The target is ketosteroid isomerase from Actinomycetota: MDLSPEHDQLIDRLITAIQAADTEGVRAIYAPDARIWHNFDEREQTVDENLATLLDLHRRATGITYTEIQRYDAPGGCIEQHVLVGQAKGGPLRIPAMIRFWITDGRITRLEEYLDTRQALVMYTG

The starting binder is a nanobody, numbered sequentially along its chain: EVQLVESGGGLVQPGGSLRLSCAASGFKFPIALMGWFRQAPGQEREFVALIVIRLGLTDYEDSAKGRFTISRDNAKNTVYLQMNSLKPEDTGVYFCAAQEVGFFGTPEYQYWGQGTQVTVSS

The predicted pose of the binder on its target:
Amino acid sequence: MDLSPEHDQLIDRLITAIQAADTEGVRAIYAPDARIWHNFDEREQTVDENLATLLDLHRRATGITYTEIQRYDAPGGCIEQHVLVGQAKGGPLRIPAMIRFWITDGRITRLEEYLDTRQALVMYTG
Amino acid sequence: EVQLVESGGGLVQPGGSLRLSCAASGFKFPIALMGWFRQAPGQEREFVALIVIRLGLTDYEDSAKGRFTISRDNAKNTVYLQMNSLKPEDTGVYFCAAQEVGFFGTPEYQYWGQGTQVTVSS
Repeated sequence: MDLSPEHDQLIDRLITAIQAADTEGVRAIYAPDARIWHNFDEREQTVDENLATLLDLHRRATGITYTEIQRYDAPGGCIEQHVLVGQAKGGPLRIPAMIRFWITDGRITRLEEYLDTRQALVMYTG
Repeated sequence: EVQLVESGGGLVQPGGSLRLSCAASGFKFPIALMGWFRQAPGQEREFVALIVIRLGLTDYEDSAKGRFTISRDNAKNTVYLQMNSLKPEDTGVYFCAAQEVGFFGTPEYQYWGQGTQVTVSS
């Protein structure tokens, strides 16, 4: 296993904070000027914009849990494969995704997330 | 100010067709998602159709599949709902809704139109 224990622990803290809707905890893990990108839009989010997206996720779905987690070392950070699960008004939420993290001095400087947008639509159909 | 203005409703016989339009204006950021909902008297507002603007990805409630088509005209900043084979149970006020990229923290679609009445009766 080539994954840094420090990177592994950082992403564990991130996942825990996201599942709990802990915006202070998530903010503490990002560099102040971090950029967050998702493959389904054409804009990079600031930290504040990403925290608002996190709150919107928890408003639209309950039981938000990351499952089937696998992590891999990558240049400048790590990659996580997982399945995001929960229950949205439109039905069960199940989103397989991949995230590439860039990490400097114990903080995330960039995050790129890849997922199939159709699998998230259940949050908008109820 | 942000506005969604629906049009194209009316009275139609069963089996008929209507084309609803929703003109969007006043948005500061690109629109990510637009949808149509309907509300019959005394009922909850119900999802009908949506379109993810960048991808053209669409989804429909079950009874609309095969009868309704949502589409977008990017040049006019307008989405359409083509409704064919209309049934009396399609009667209601149809609302357009939109979500911008870059606005966060809303429990639903960020913006709603005022609605347009669709009545299907013989």

All structures here are computed rather than measured, as is every verdict on whether a swap strengthens, weakens or maintains binding.

## Step 1: G105R

With G105R in CDR3, the modelled interface improves, and this variant becomes the reference, the design that new swaps are made on and compared with. The glycine backbone hydrogen-bonds to target R59, whereas the arginine has no lasting contact.

The binder also shifts. Its V52 settles against target Y124, and its R54 gains a hydrogen bond to target H38 and a salt bridge with target D41. Binder L33, F47 and L50 lose their packing on target Y124, T125 and L121, respectively. The benefit probably comes from this repositioning.

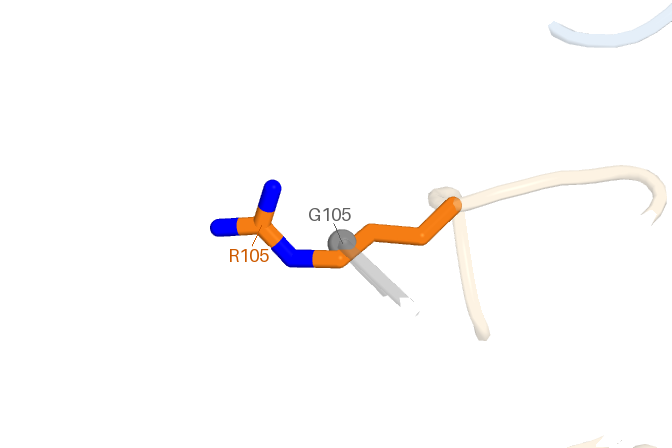
G105R, with the old binder laid onto the new pose, the old side chain gray and the new one orange; target residues, blue in close-ups, are too distant to appear. Each close-up shows one of several predicted models, with close polar atoms joined by dashes; a bond that most other predictions lack is treated as absent in the text.

## Step 2: L33V and Q99E

The modelled interface improves when L33V in CDR1 is paired with Q99E in CDR3, and both enter the reference. L33 only grazes target Y124, while V33 packs against it. At binder position 99, a hydrogen bond to target R60 gives way to salt bridges with target R59 and R60. Binder V101 also gains packing on target A52, and binder F104 loses it on R59. Both the snugger fit and the charge pairing are plausible contributors, but their effects cannot be separated.

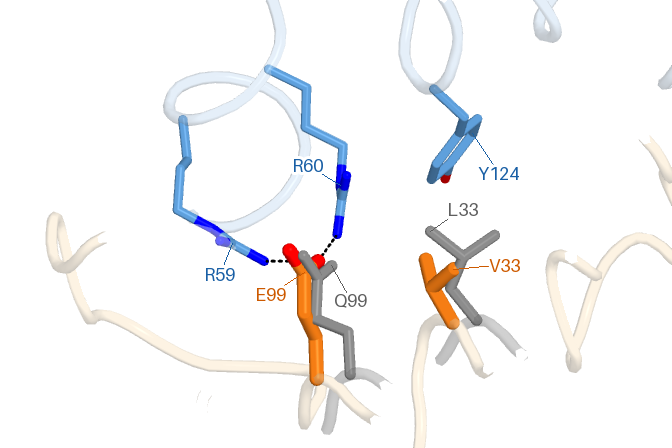
Q99E and L33V with target R59, R60 and Y124.

## Step 3: V52L and R54Y

Combining V52L and R54Y in CDR2 makes the modelled interface deteriorate sharply, so the reference stands. There, V52 rests on target Y124, and R54 engages target H38, F40 and D41. The variant cannot be placed reliably, so its contacts are unknown. Tyrosine lacks the charge to form a salt bridge with D41, a likely cost, although the larger leucine may share the blame.

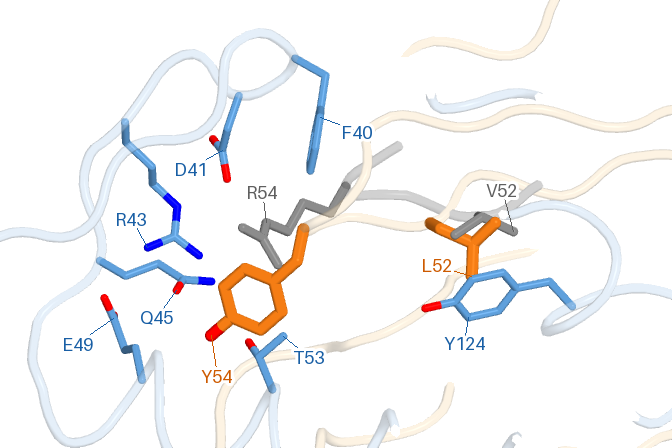
R54Y and V52L with target residues including F40, D41 and Y124.

## Step 4: V52I and G102R

V52I comes with G102R in CDR3, and the modelled interface deteriorates severely. Neither is kept. Isoleucine preserves valine's packing on target Y124. G102 lightly brushes target A52, L55 and D56, but R102 finds no stable partner, and binder E99 ends up near the likewise negative target D56. Repulsion or a disturbed loop may be responsible, though V52I cannot be cleared.

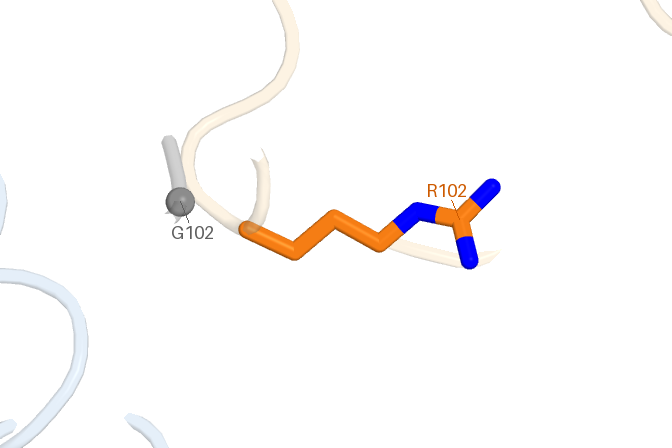
G102R, with no target residue near enough to be drawn.

## Step 5: L55F

L55F in CDR2 leaves the modelled interface essentially unchanged, and the reference keeps leucine. Both side chains lie against target F40, T117 and Y124, and phenylalanine also reaches target A120. Binder V101 and F104 add packing on target D56 and R59, respectively. Leucine seems to cover this largely hydrophobic patch well enough already.

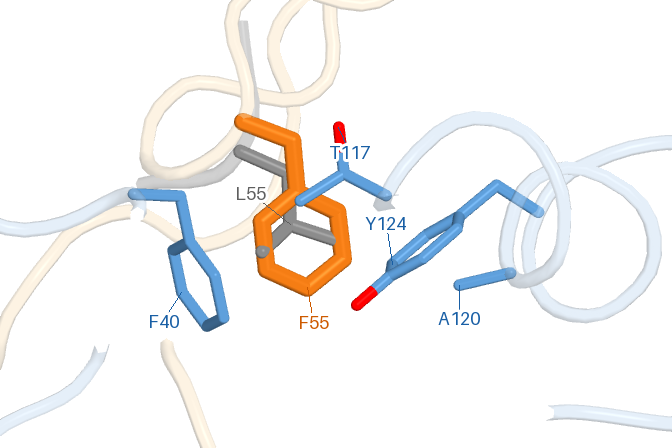
L55F with target F40, T117, A120 and Y124.

## Step 6: F103Y

After F103Y in CDR3, the modelled interface holds about level, and the swap is not adopted. F103 packs against target L55, whereas the more polar tyrosine makes no persistent contact. Binder F104 meanwhile gains packing on target R59. Either these changes offset each other or the lost contact is worth little.

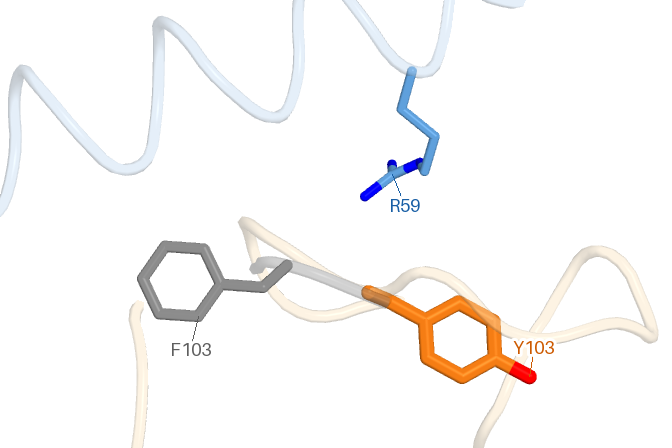
F103Y with target R59, the old binder laid onto the new pose.

## Step 7: E99Q and F104G

Together, E99Q and F104G improve the modelled interface, giving a new reference. Binder position 99 trades its salt bridges with target R59 and R60 for a hydrogen bond to R60. F104 only skims R59, while the G104 backbone hydrogen-bonds to it, perhaps because glycine lets the loop approach more closely. Neither swap can take sole credit, but the salt bridges are evidently dispensable in this combination.

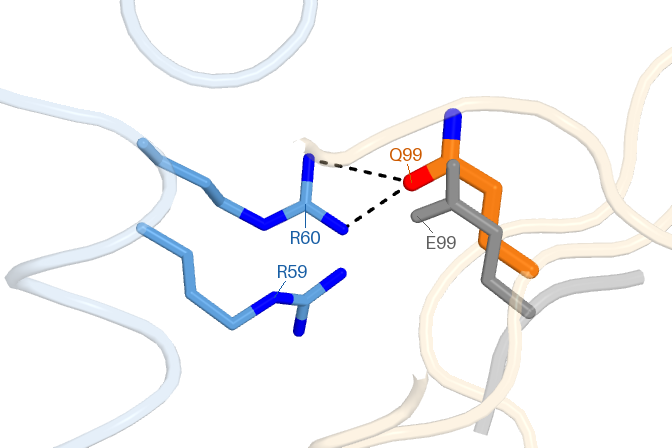
E99Q with target R59 and R60.

## Step 8: A32S and L50V

Under A32S in CDR1 and L50V in CDR2, the modelled interface deteriorates greatly, and both are dropped. Before and after, binder position 32 has only glancing contact with target R60, as does position 50 with target Y124. The contacts do not explain the loss.

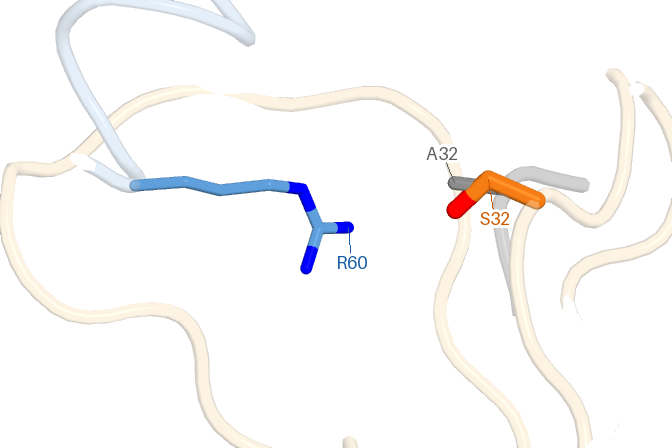
A32S with target R60.

## Step 9: T58V and G102W

The swaps are T58V in CDR2 and G102W in CDR3. The modelled interface deteriorates, and the reference stays. T58 sits at the fringe of target R118 and L121, while V58 makes a backbone hydrogen bond to R118. G102 grazes target D56 and R59, while W102 packs on target A52 and hydrogen-bonds to R59 through its backbone. The backbone of binder V101 also bonds to R59, and binder T106 meets target R60.

These added contacts do not account for the result. Replacing glycine may strain the loop, but that swap is not tested alone.

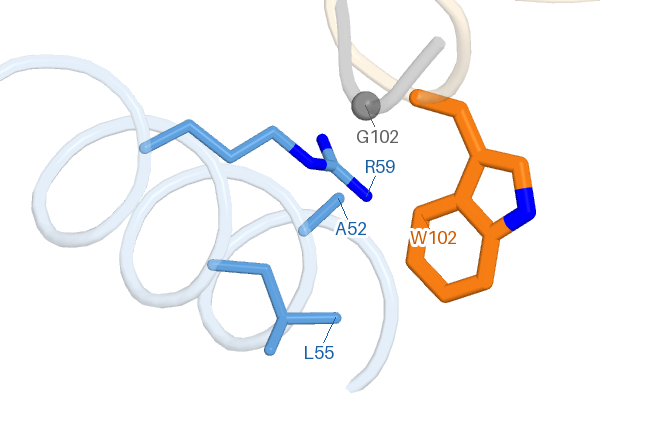
G102W with target A52, L55 and R59.

## Step 10: R54Y and L57S

Pairing R54Y with L57S causes the modelled interface to deteriorate steeply, leaving no trustworthy pose, and neither swap is retained. In the reference, R54 binds into the site formed by target H38, F40 and D41, and L57 lies along target T117, R118 and L121 on a helix. Tyrosine removes the positive charge, and a small polar serine is unlikely to replace leucine's packing. Either loss could matter.

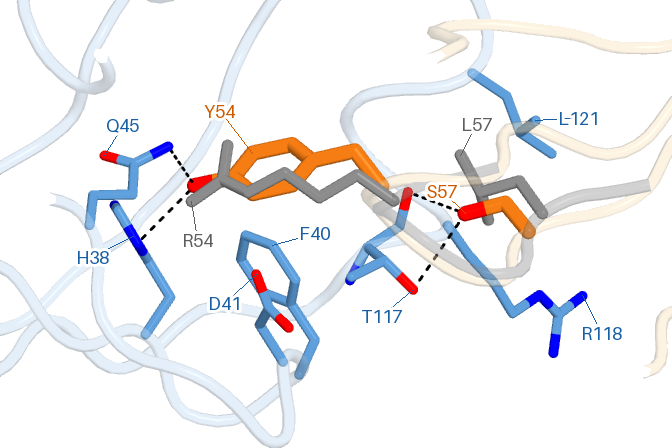
R54Y and L57S with target residues including H38, F40, D41, T117, R118 and L121.

## Step 11: R105H

R105H makes no appreciable difference to the modelled interface, so arginine stays. Both residues have only marginal contact with target R59. This suggests that the gain in step 1 owes more to replacing glycine than to arginine's particular chemistry.

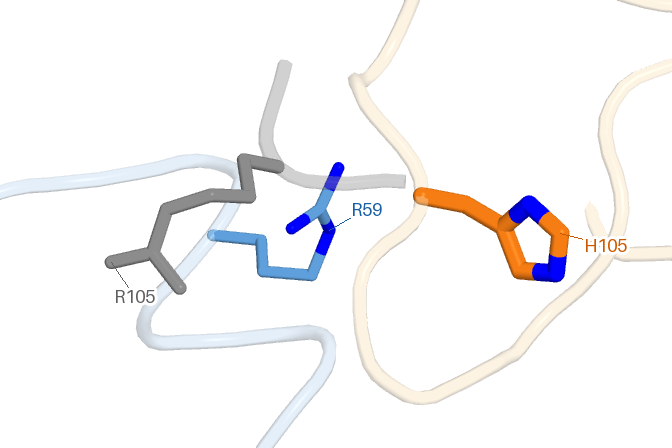
R105H with target R59, the old binder laid onto the new pose.

## Step 12: F103P

The modelled interface improves with F103P, which joins the reference. Phenylalanine and proline alike scarcely reach target R59, so direct contacts offer no explanation. Proline restricts the backbone and may hold CDR3 in a shape that suits the target.

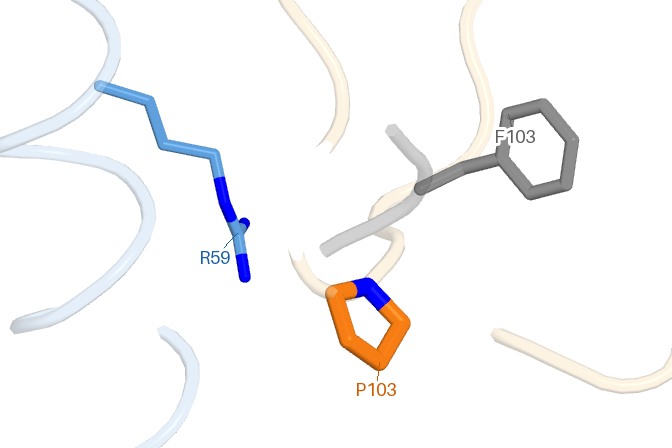
F103P with target R59, the old binder laid onto the new pose.

## Step 13: P103V

When P103V is made, the modelled interface deteriorates, and proline is kept. Valine has the same faint contact with target R59. Since it is similar in size but lacks proline's ring, the result supports a conformational role for this position.

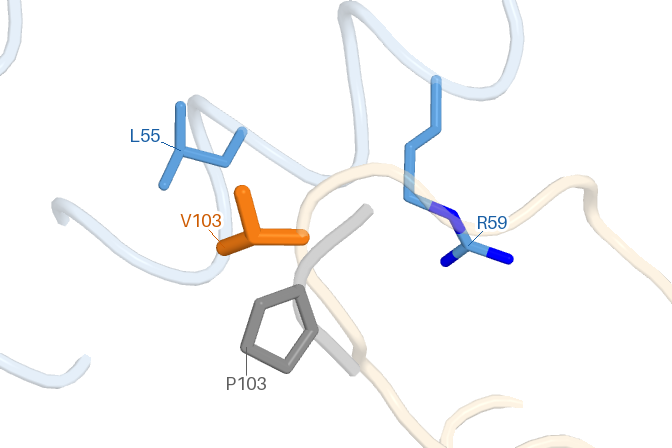
P103V with target L55 and R59.

## Step 14: Q99R

With Q99R, the modelled interface deteriorates drastically, and the reference retains glutamine. Q99 hydrogen-bonds to target R60, whereas R99 packs on target R59 and brings a positive charge close to both arginines. Repulsion is the likely cause.

Other contacts rearrange too. Binder V33 loses its packing on target Y124, binder G102 loses its backbone bond to R59, and binder D59 moves from target L121 to T125. New packing of binder P103 on target L55 and a salt bridge from binder E108 to R59 do not compensate.

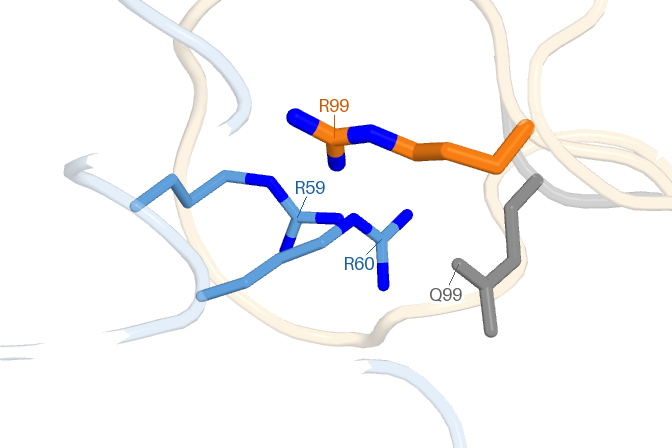
Q99R with target R59 and R60.

## Step 15: V52Y and P103W

Introducing V52Y with P103W makes the modelled interface deteriorate heavily, and both are discarded. In the reference, V52 sits against target Y124 and P103 just brushes target R59; the variant has no dependable pose. Crowding at Y124 and loss of proline's constraint are both possible causes.

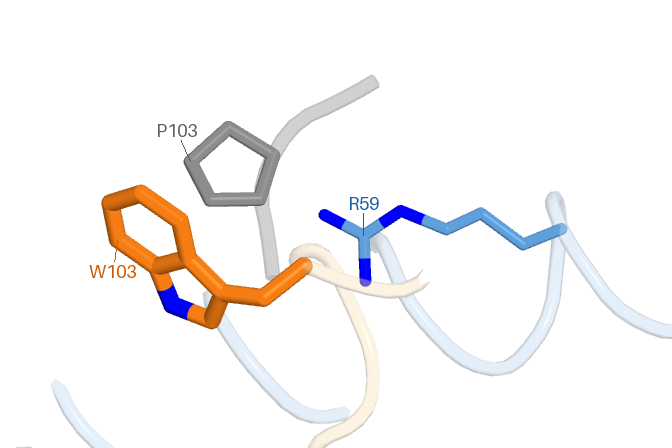
P103W with target R59, the variant laid onto the earlier design's pose.

## The final design

The best design is the reference from step 12. It carries L33V, F103P, F104G and G105R, with position 99 back at glutamine. Its modelled interface is confidently predicted and greatly improved over the start.

Its sequence is: EVQLVESGGGLVQPGGSLRLSCAASGFKFPIAVMGWFRQAPGQEREFVALIVIRLGLTDYEDSAKGRFTISRDNAKNTVYLQMNSLKPEDTGVYFCAAQEVGPGRTPEYQYWGQGTQVTVSS

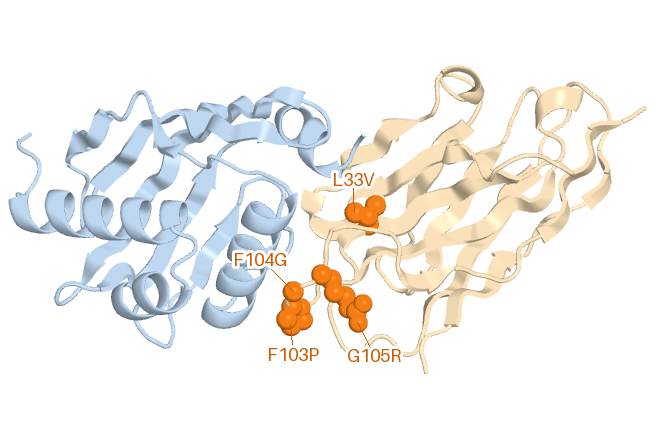
The final complex, with the target pale blue, the binder pale orange and the side chains that differ from the start as orange spheres.

## What the target wants

The predictions favor aliphatic side chains against the target's helix from T117 to Y124. Binder V33 and V52 meet Y124, binder L55 spans target F40 and T117, and binder L57 covers T117, R118 and L121. Alongside them, the backbone of binder T58 bonds to R118, and binder D59 rests on L121. At binder position 54, arginine suits the target's H38, F40 and D41 by combining hydrogen bonding, packing and opposite charge.

Facing target R59 and R60, the favored CDR3 has a hydrogen-bonding glutamine at 99, a backbone bond from G102 and packing from P107. P103, G104 and a residue other than glycine at 105 may serve mainly to shape the loop.

The clearest things to avoid are a positive charge at binder position 99 and the loss of P103. Larger residues at 52 or 102, the loss of R54 or L57, and A32S with L50V are also disfavored, though only on the evidence of paired swaps. Extra contacts alone do not ensure better predicted binding.